# A nanobody against a bacterial CoA-binding domain

The nanobody covers a surface of helices, strand and loops on a bacterial CoA-binding domain-containing protein. A helical stretch of leucine and valine side chains forms part of this patch, along with a loop proline, a tyrosine, a glutamine and acidic side chains.

The target sequence is: MSKTLVVGASTNPGRYSNTAIRRLVDNNIETTAFGIRGGTVSGVQIKDNLVDFQNIDTVTLYLSPKNQKEYYQQVVDLKPKRVIFNPGTENPEFYKILENAGIAVEVSCTLVLLATGQY

The starting nanobody is: QVQLVESGGGSVQPGGSLRLSCVVSGYTSGIFGIGWFRQVPGKGLEWVSGIFLRSGRTYYADSVKGRFTISQDNAKNTVYLQMNSLKPEDTAMYYCAAFRGLGPPGKPFEYWGKGTQVTVSS

Predicted structure:
């Protein structure tokens, strides 16, 4: 199974990124998490430095386009096969950056993909 | 406020084709995706196919891959399900459903149509 990094992770159960971590783990997907506040969700430690992650196949974004800007190069440097833009995170500027780096862009919803077996 | 209306159901013989339509009305600009589900009486809902409207990316359950095609016509606020090579096992009530990504995280499809019946029989 391919390793996933949740960017914009939160311990707040009202946040979609929190539910995404829980659903990824429930679906037996190797899950890692990045967020500025730290914490743990479903046994996944939320780290606050993107350079700490290796061998990431999929990045799933739970950051607004504004908050994505400071992470463009760091996400590219992770060299994932794909980056998923969930509802509210759509960012055509970043699509272009990722595509120029050979990284697939998916404008979709991680929760729907998990619920339908299409992750 | 969002309403989904399915149409295009009917009876066909095995091997036949039907095209279902899902017309979305009301507050439509916030709809992120449309899915088709089906239900045989006495059984649970089965997801069939989905489309993410902004990217056009499509997905299919294994049971319908190669036979069904989902598509959109944004000018008509309509999503289609083209069903080819129909089998008796495809007999069901077909529903379209929409999600915006703003509802409860455990329940992604927020809006549902009332369904259209598809019957495949000799």

Every structure and every effect on binding described here comes from computation, and none has been measured. Residues are numbered sequentially along each chain, without an antibody numbering scheme. All changes are in the nanobody, and each variant is made from and compared with the reference, the best design so far.

## CDR3 and the helical face

The first variant combines Leu102Gln and Pro108Leu in CDR3 and is predicted to boost binding greatly. Pro108 rests against target Val112, whereas leucine reaches both Leu111 and Val112. At position 102, a backbone hydrogen bond to target Tyr16 gives way to a glancing contact. Fuller cover of the hydrophobic helix is a plausible source of the gain, although this variant cannot separate the changes. Both enter the reference.

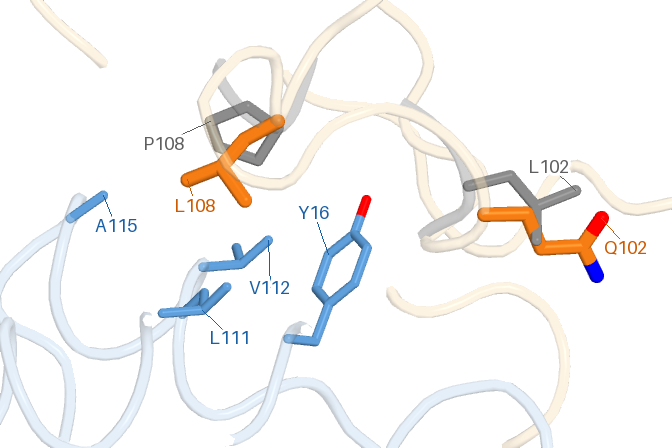
Pro108Leu and Leu102Gln near target Tyr16, Leu111, Val112 and Ala115, with old side chains gray, new ones orange and target residues blue. In every panel, a dashed line is a polar contact in that particular model; a bond that most other predictions lack is treated as absent in the text.

Arg57Gly with Leu108Tyr is predicted to weaken binding severely. In the reference, Arg57 of CDR2 forms a salt bridge with target Glu106, and Leu108 lies against the helix. The variant cannot be placed reliably on the target, so blaming either the missing arginine or the bulky ring is conjecture.

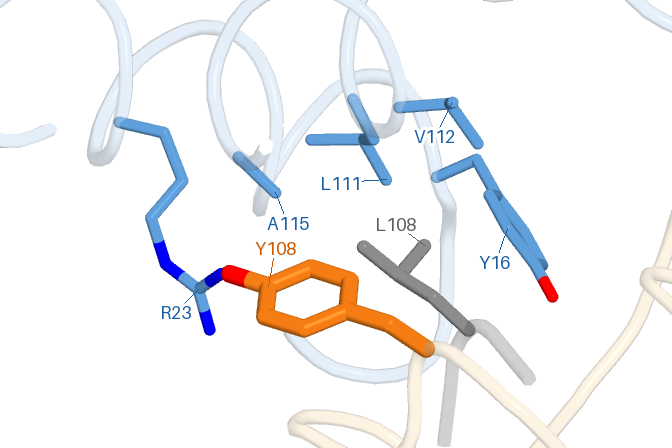
Leu108Tyr, laid onto the earlier design's pose, with target Tyr16, Arg23, Leu111, Val112 and Ala115.

For Gly101Val with Pro104Val, the predicted effect is negative. Gly101 only grazes target Tyr16 and Pro87, and valine settles against Pro87, while position 104 stays marginal to Tyr16. Elsewhere, binder Phe32 loses its contact with target Val107. The added bulk may shift neighbouring loops enough to outweigh the new packing.

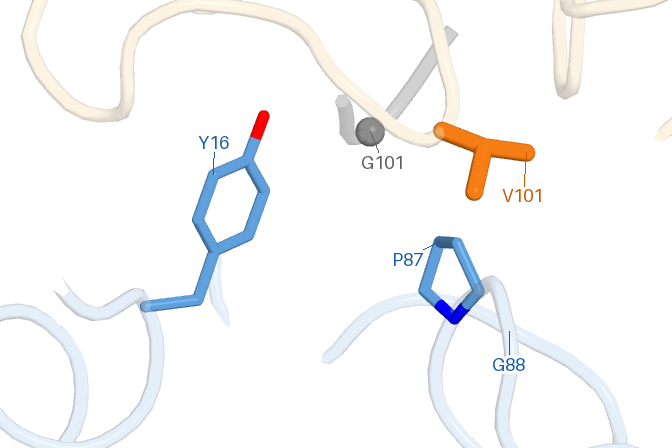
Gly101Val beside target Tyr16, Pro87 and Gly88.

Pairing Pro104Ser with Leu108Tyr is predicted to diminish binding sharply. Pro104 has little contact to lose, but Leu108 covers target Leu111 and Val112, and again no dependable model of the complex emerges. Tyr108 is common to both unplaced variants, which casts suspicion on it without isolating it.

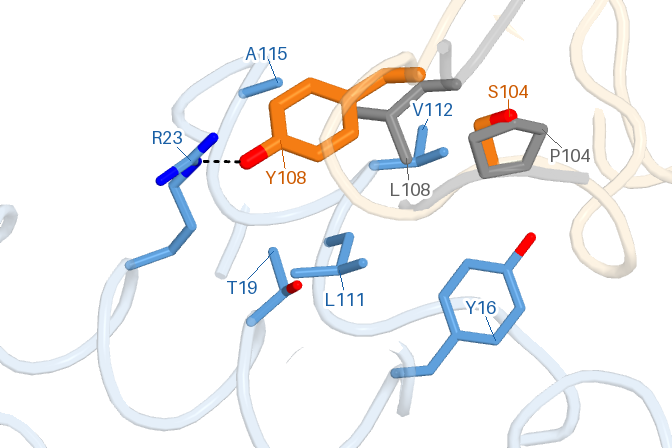
Leu108Tyr and Pro104Ser with target Tyr16, Thr19, Arg23, Leu111, Val112 and Ala115.

## Around target Val112

Phe52Tyr, alone in CDR2, has a large negative predicted effect. Phenylalanine lies across target Ser108, Cys109, Val112 and Leu113. Tyrosine instead meets Val107 and Ser108, giving up the helix, and binder Phe99 loses target Pro87. The only addition is a hydroxyl, so this largely nonpolar site probably lacks either room or a hydrogen-bond partner for it.

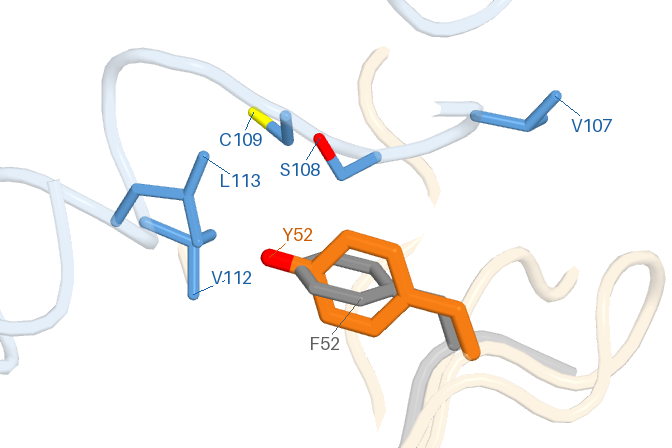
Phe52Tyr among target Val107, Ser108, Cys109, Val112 and Leu113.

Leu108Ala is predicted to weaken binding greatly. The methyl group only brushes target Val112 and Ala115, where leucine sits firmly on Leu111 and Val112. Binder Phe99 again loses target Pro87, and a new backbone hydrogen bond from binder Gln102 to target Tyr16 does not compensate. This single change is the clearest evidence that position 108 needs hydrophobic reach.

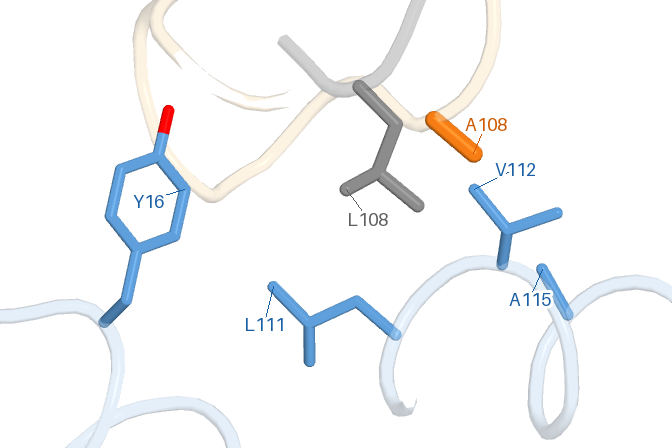
Leu108Ala facing target Tyr16, Leu111, Val112 and Ala115.

## Target Tyr16 and the flanking loops

Pro104Ala is predicted to leave binding essentially unchanged. Proline and alanine both just skim target Tyr16, so the ring seems to contribute little. The reference keeps Pro104.

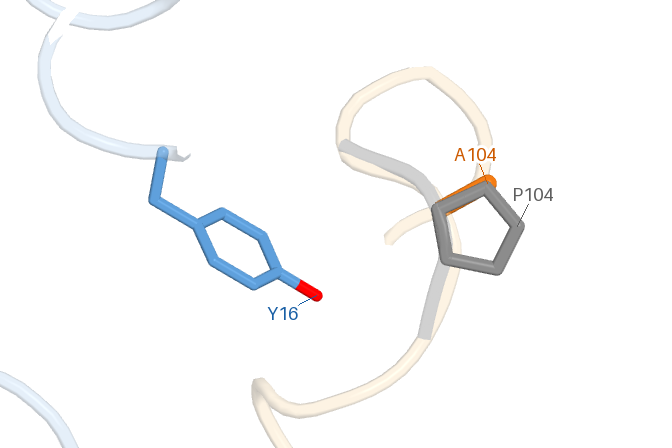
Pro104Ala next to target Tyr16.

Tyr59Gln with Gly103Lys is predicted to diminish binding greatly. Tyr59 spans target Val112, Thr116 and Gln118, of which glutamine retains only Gln118. Lys103 lacks the backbone hydrogen bond that glycine makes to target Tyr16. Binder Phe32, Phe99 and Pro105 also lose their respective contacts with target Val107, Pro87 and Tyr16, suggesting a loosening across the interface that cannot be assigned to either change alone.

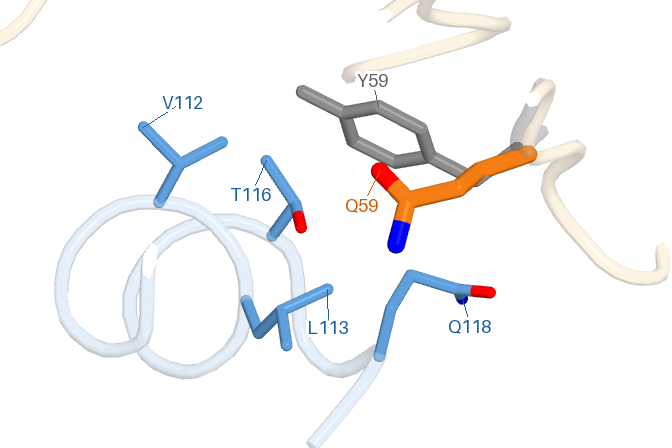
Tyr59Gln with target Val112, Leu113, Thr116 and Gln118.

The predicted effect of Phe32Met with Gly101Lys is strongly negative. In the reference, the Phe32 ring of CDR1 lies against target Pro87, Val107 and Ser108, with Gly101 close to Pro87 and Tyr16. The variant has no trustworthy bound arrangement, so its contacts cannot explain the result.

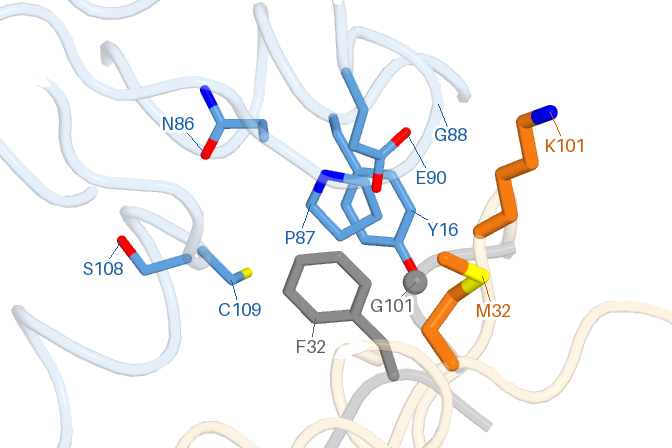
Phe32Met and Gly101Lys near target Tyr16, Asn86, Pro87, Glu90 and Ser108.

## The end of CDR3 and the target strand

Gly106Asp with Phe109Trp is predicted to strengthen binding. Gly106 has no persistent contact, while aspartate comes just within reach of target Arg23. Tryptophan rests on target Val112, as phenylalanine does. A weak charge attraction, a broader ring over the valine, or both could account for the gain. Binder Phe99 loses target Pro87 here too, so that contact appears dispensable. Both changes are carried forward.

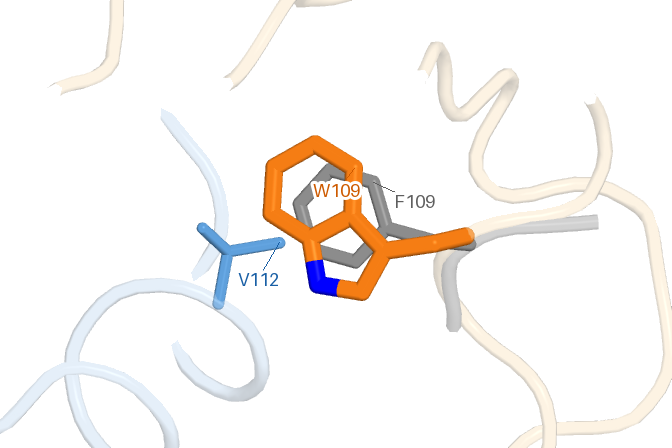
Phe109Trp against target Val112.

Ser55Leu is predicted to boost binding. Serine hydrogen-bonds to the backbone of target Val107, and leucine exchanges that bond for nonpolar contact with the same residue. Binder Arg54 now leans on Val107 as well. Covering this strand valine is apparently worth more than a hydrogen bond that water could also supply. Leu55 joins the reference.

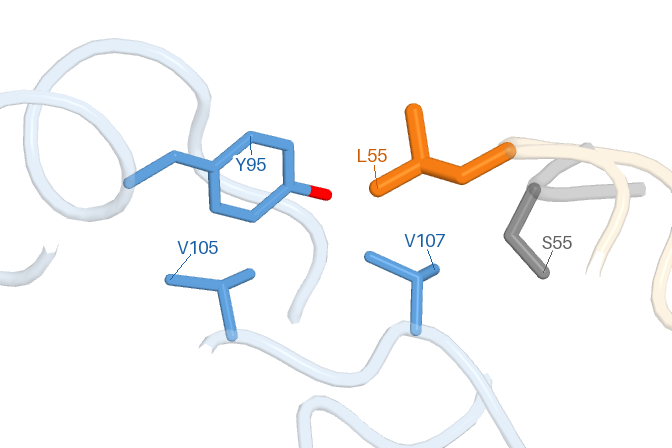
Ser55Leu with target Tyr95, Val105 and Val107.

## Across the helices and the Pro87 loop

For Pro105Thr with Leu108His, the predicted effect is negative. Threonine preserves the contacts with target Tyr16 and Thr19 and adds a hydrogen bond to Thr19, while histidine still meets target Leu111 and Val112. The contacts alone do not explain the decline. A polar ring may suit that surface less well than leucine, or the loop may miss proline's rigidity.

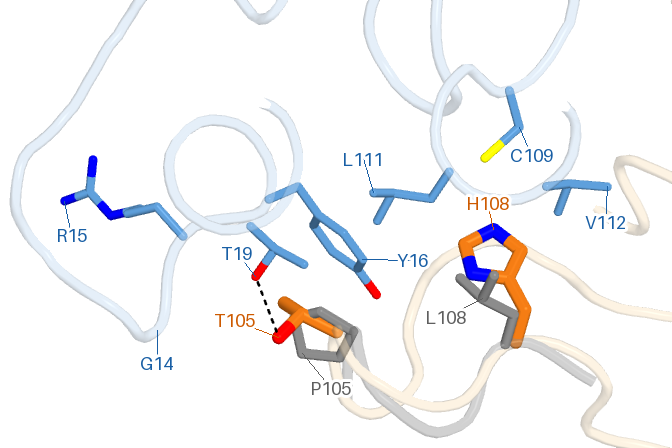
Pro105Thr and Leu108His near target Tyr16, Thr19, Leu111 and Val112.

Phe32Ala with Tyr59Ser is predicted to weaken binding severely. Phe32 here contacts target Asn86, Pro87, Glu90, Val107 and Ser108, but alanine keeps only Pro87. Ser59 hydrogen-bonds to target Gln118 yet no longer reaches Val112 or Thr116, and binder Tyr60 loses its backbone hydrogen bond to Gln118. Small side chains seem unable to replace the surface that these rings cover together.

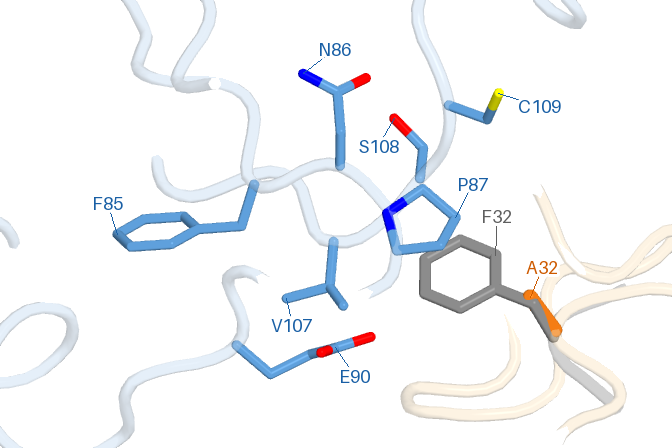
Phe32Ala amid target Asn86, Pro87, Glu90, Val107 and Ser108.

Together, Tyr59Met, Arg100Tyr and Gly101His are predicted to diminish binding. Methionine holds target Gln118 but releases Val112 and Thr116. Tyr100 loses arginine's faint touch on target Pro87, His101 settles against that proline, and binder Arg57 gains a hydrogen bond to the backbone of target Gln118. Reduced cover of the helix, shared by all the replacements of Tyr59, may outweigh these additions.

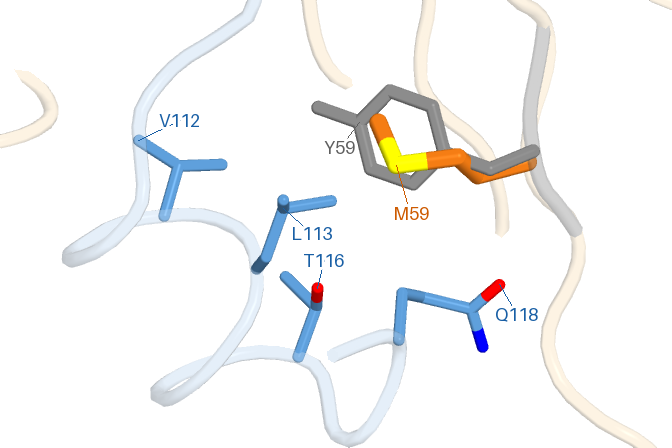
Tyr59Met beside target Val112, Leu113, Thr116 and Gln118.

Leu55Ser with Leu108Pro restores the starting residues at both positions, and the predicted effect is strongly negative. Serine recovers its bond to the backbone of target Val107, but the packing there by binder Leu55 and Arg54 disappears. Pro108 makes no lasting contact with the target. This agrees with the earlier single changes, which favor leucine at each site.

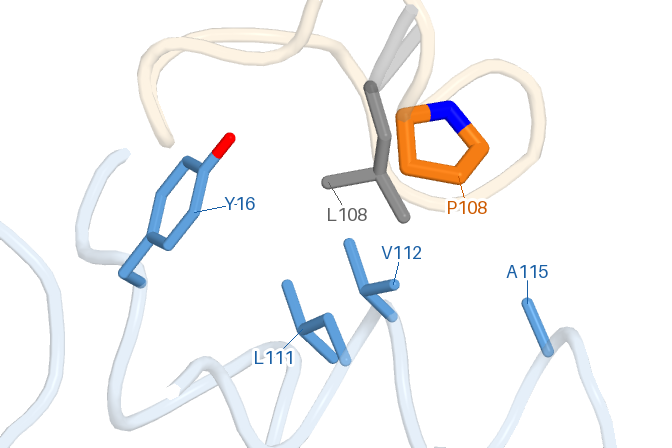
Leu108Pro with target Tyr16, Leu111, Val112 and Ala115.

## The start of CDR3 and the flank of CDR2

Arg100Ser is predicted to be neutral for binding. Either residue only grazes target Pro87, so the long charged side chain seems to do little at the interface. The reference stays as it is.

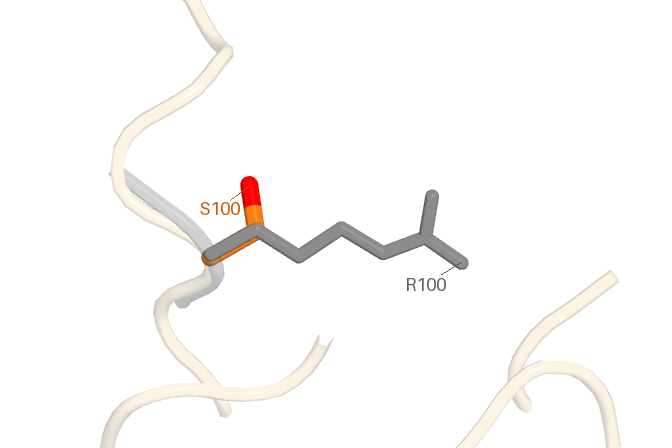
Arg100Ser, with no target residue close enough to be drawn.

The combination of Phe99Tyr, Arg100Trp and Gly101Tyr is predicted to weaken binding greatly. Tyr99 keeps target Cys109 and Val112 and adds Pro87. Tyr101 also lies against Pro87 and makes a backbone hydrogen bond to target Tyr16, while Trp100 finds no stable partner. These richer contacts do not explain the loss, though consecutive large rings might strain the loop.

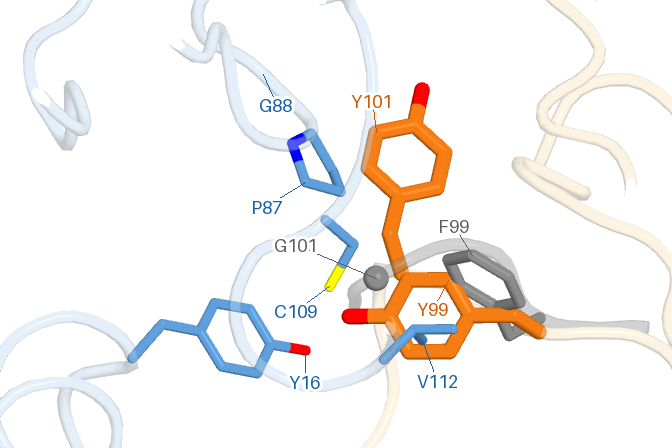
Phe99Tyr and Gly101Tyr near target Tyr16, Pro87, Gly88, Cys109 and Val112.

The combination of Arg57Tyr, Phe99His and Arg100Ser is predicted to strengthen binding. Arg57 forms a salt bridge with target Glu106 but also sits near the positive target Arg82. Tyrosine lies against Glu106 without that possible repulsion. His99 keeps the contacts with target Cys109 and Val112, and Ser100 has no persistent partner. Elsewhere, binder Leu55 reaches target Tyr95, binder Tyr59 reaches target Leu113, and the backbone of binder Pro105 hydrogen-bonds to target Arg23. Since Arg100Ser alone is neutral, the gain probably involves position 57, position 99 or both. All three changes are kept.

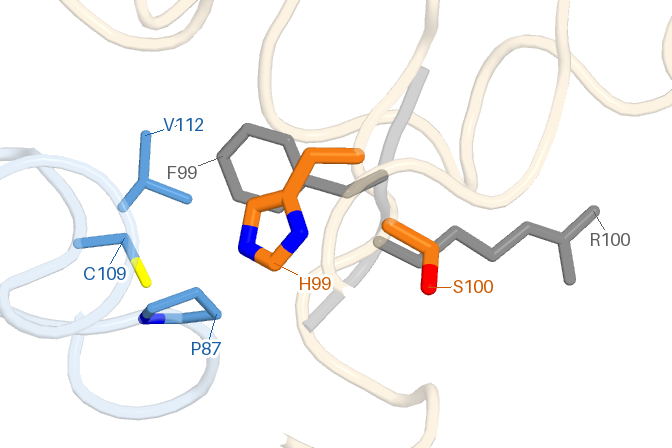
Phe99His and Arg100Ser with target Pro87, Cys109 and Val112.

## The whole interface

The best design carries Ser55Leu, Arg57Tyr, Phe99His, Arg100Ser, Leu102Gln, Gly106Asp, Pro108Leu and Phe109Trp. It is predicted to bind far more strongly than the starting nanobody, and its interface is modelled with confidence.

Its sequence is: QVQLVESGGGSVQPGGSLRLSCVVSGYTSGIFGIGWFRQVPGKGLEWVSGIFLRLGYTYYADSVKGRFTISQDNAKNTVYLQMNSLKPEDTAMYYCAAHSGQGPPDKLWEYWGKGTQVTVSS

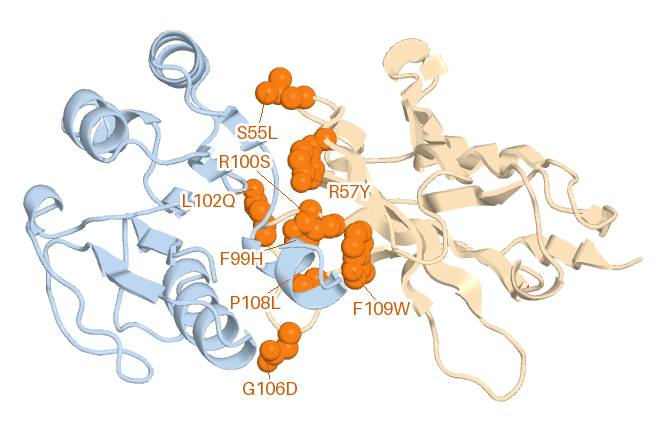
The final complex, with the target pale blue, the binder pale orange and side chains that differ from the start shown as orange spheres.

The predictions favor close, mostly nonpolar cover of target Leu111, Val112 and Leu113. On the binder, that means leucine at 108 and phenylalanine at 52, both supported by single changes, accompanied by rings at 59, 99 and 109. Around target Val107 and Pro87, they favor binder Leu55 and, on evidence from paired changes, Phe32. Backbone hydrogen bonds from binder Tyr60, Gly103 and Pro105 to target Gln118, Tyr16 and Arg23 complete the modelled interface, along with a salt bridge from binder Arg54 to target Glu90. Binder position 57 can do without its salt bridge when tyrosine is present, while 100 tolerates serine and 104 alanine.

The predictions argue against shortening binder Leu108 or adding a hydroxyl to Phe52. Less directly, they disfavor tyrosine or histidine at 108, loss of the rings at 32 and 59, and larger residues in place of Gly101 or Gly103. They favor side chains that fit the target's hydrophobic surface over bulk or hydrogen bonds added for their own sake.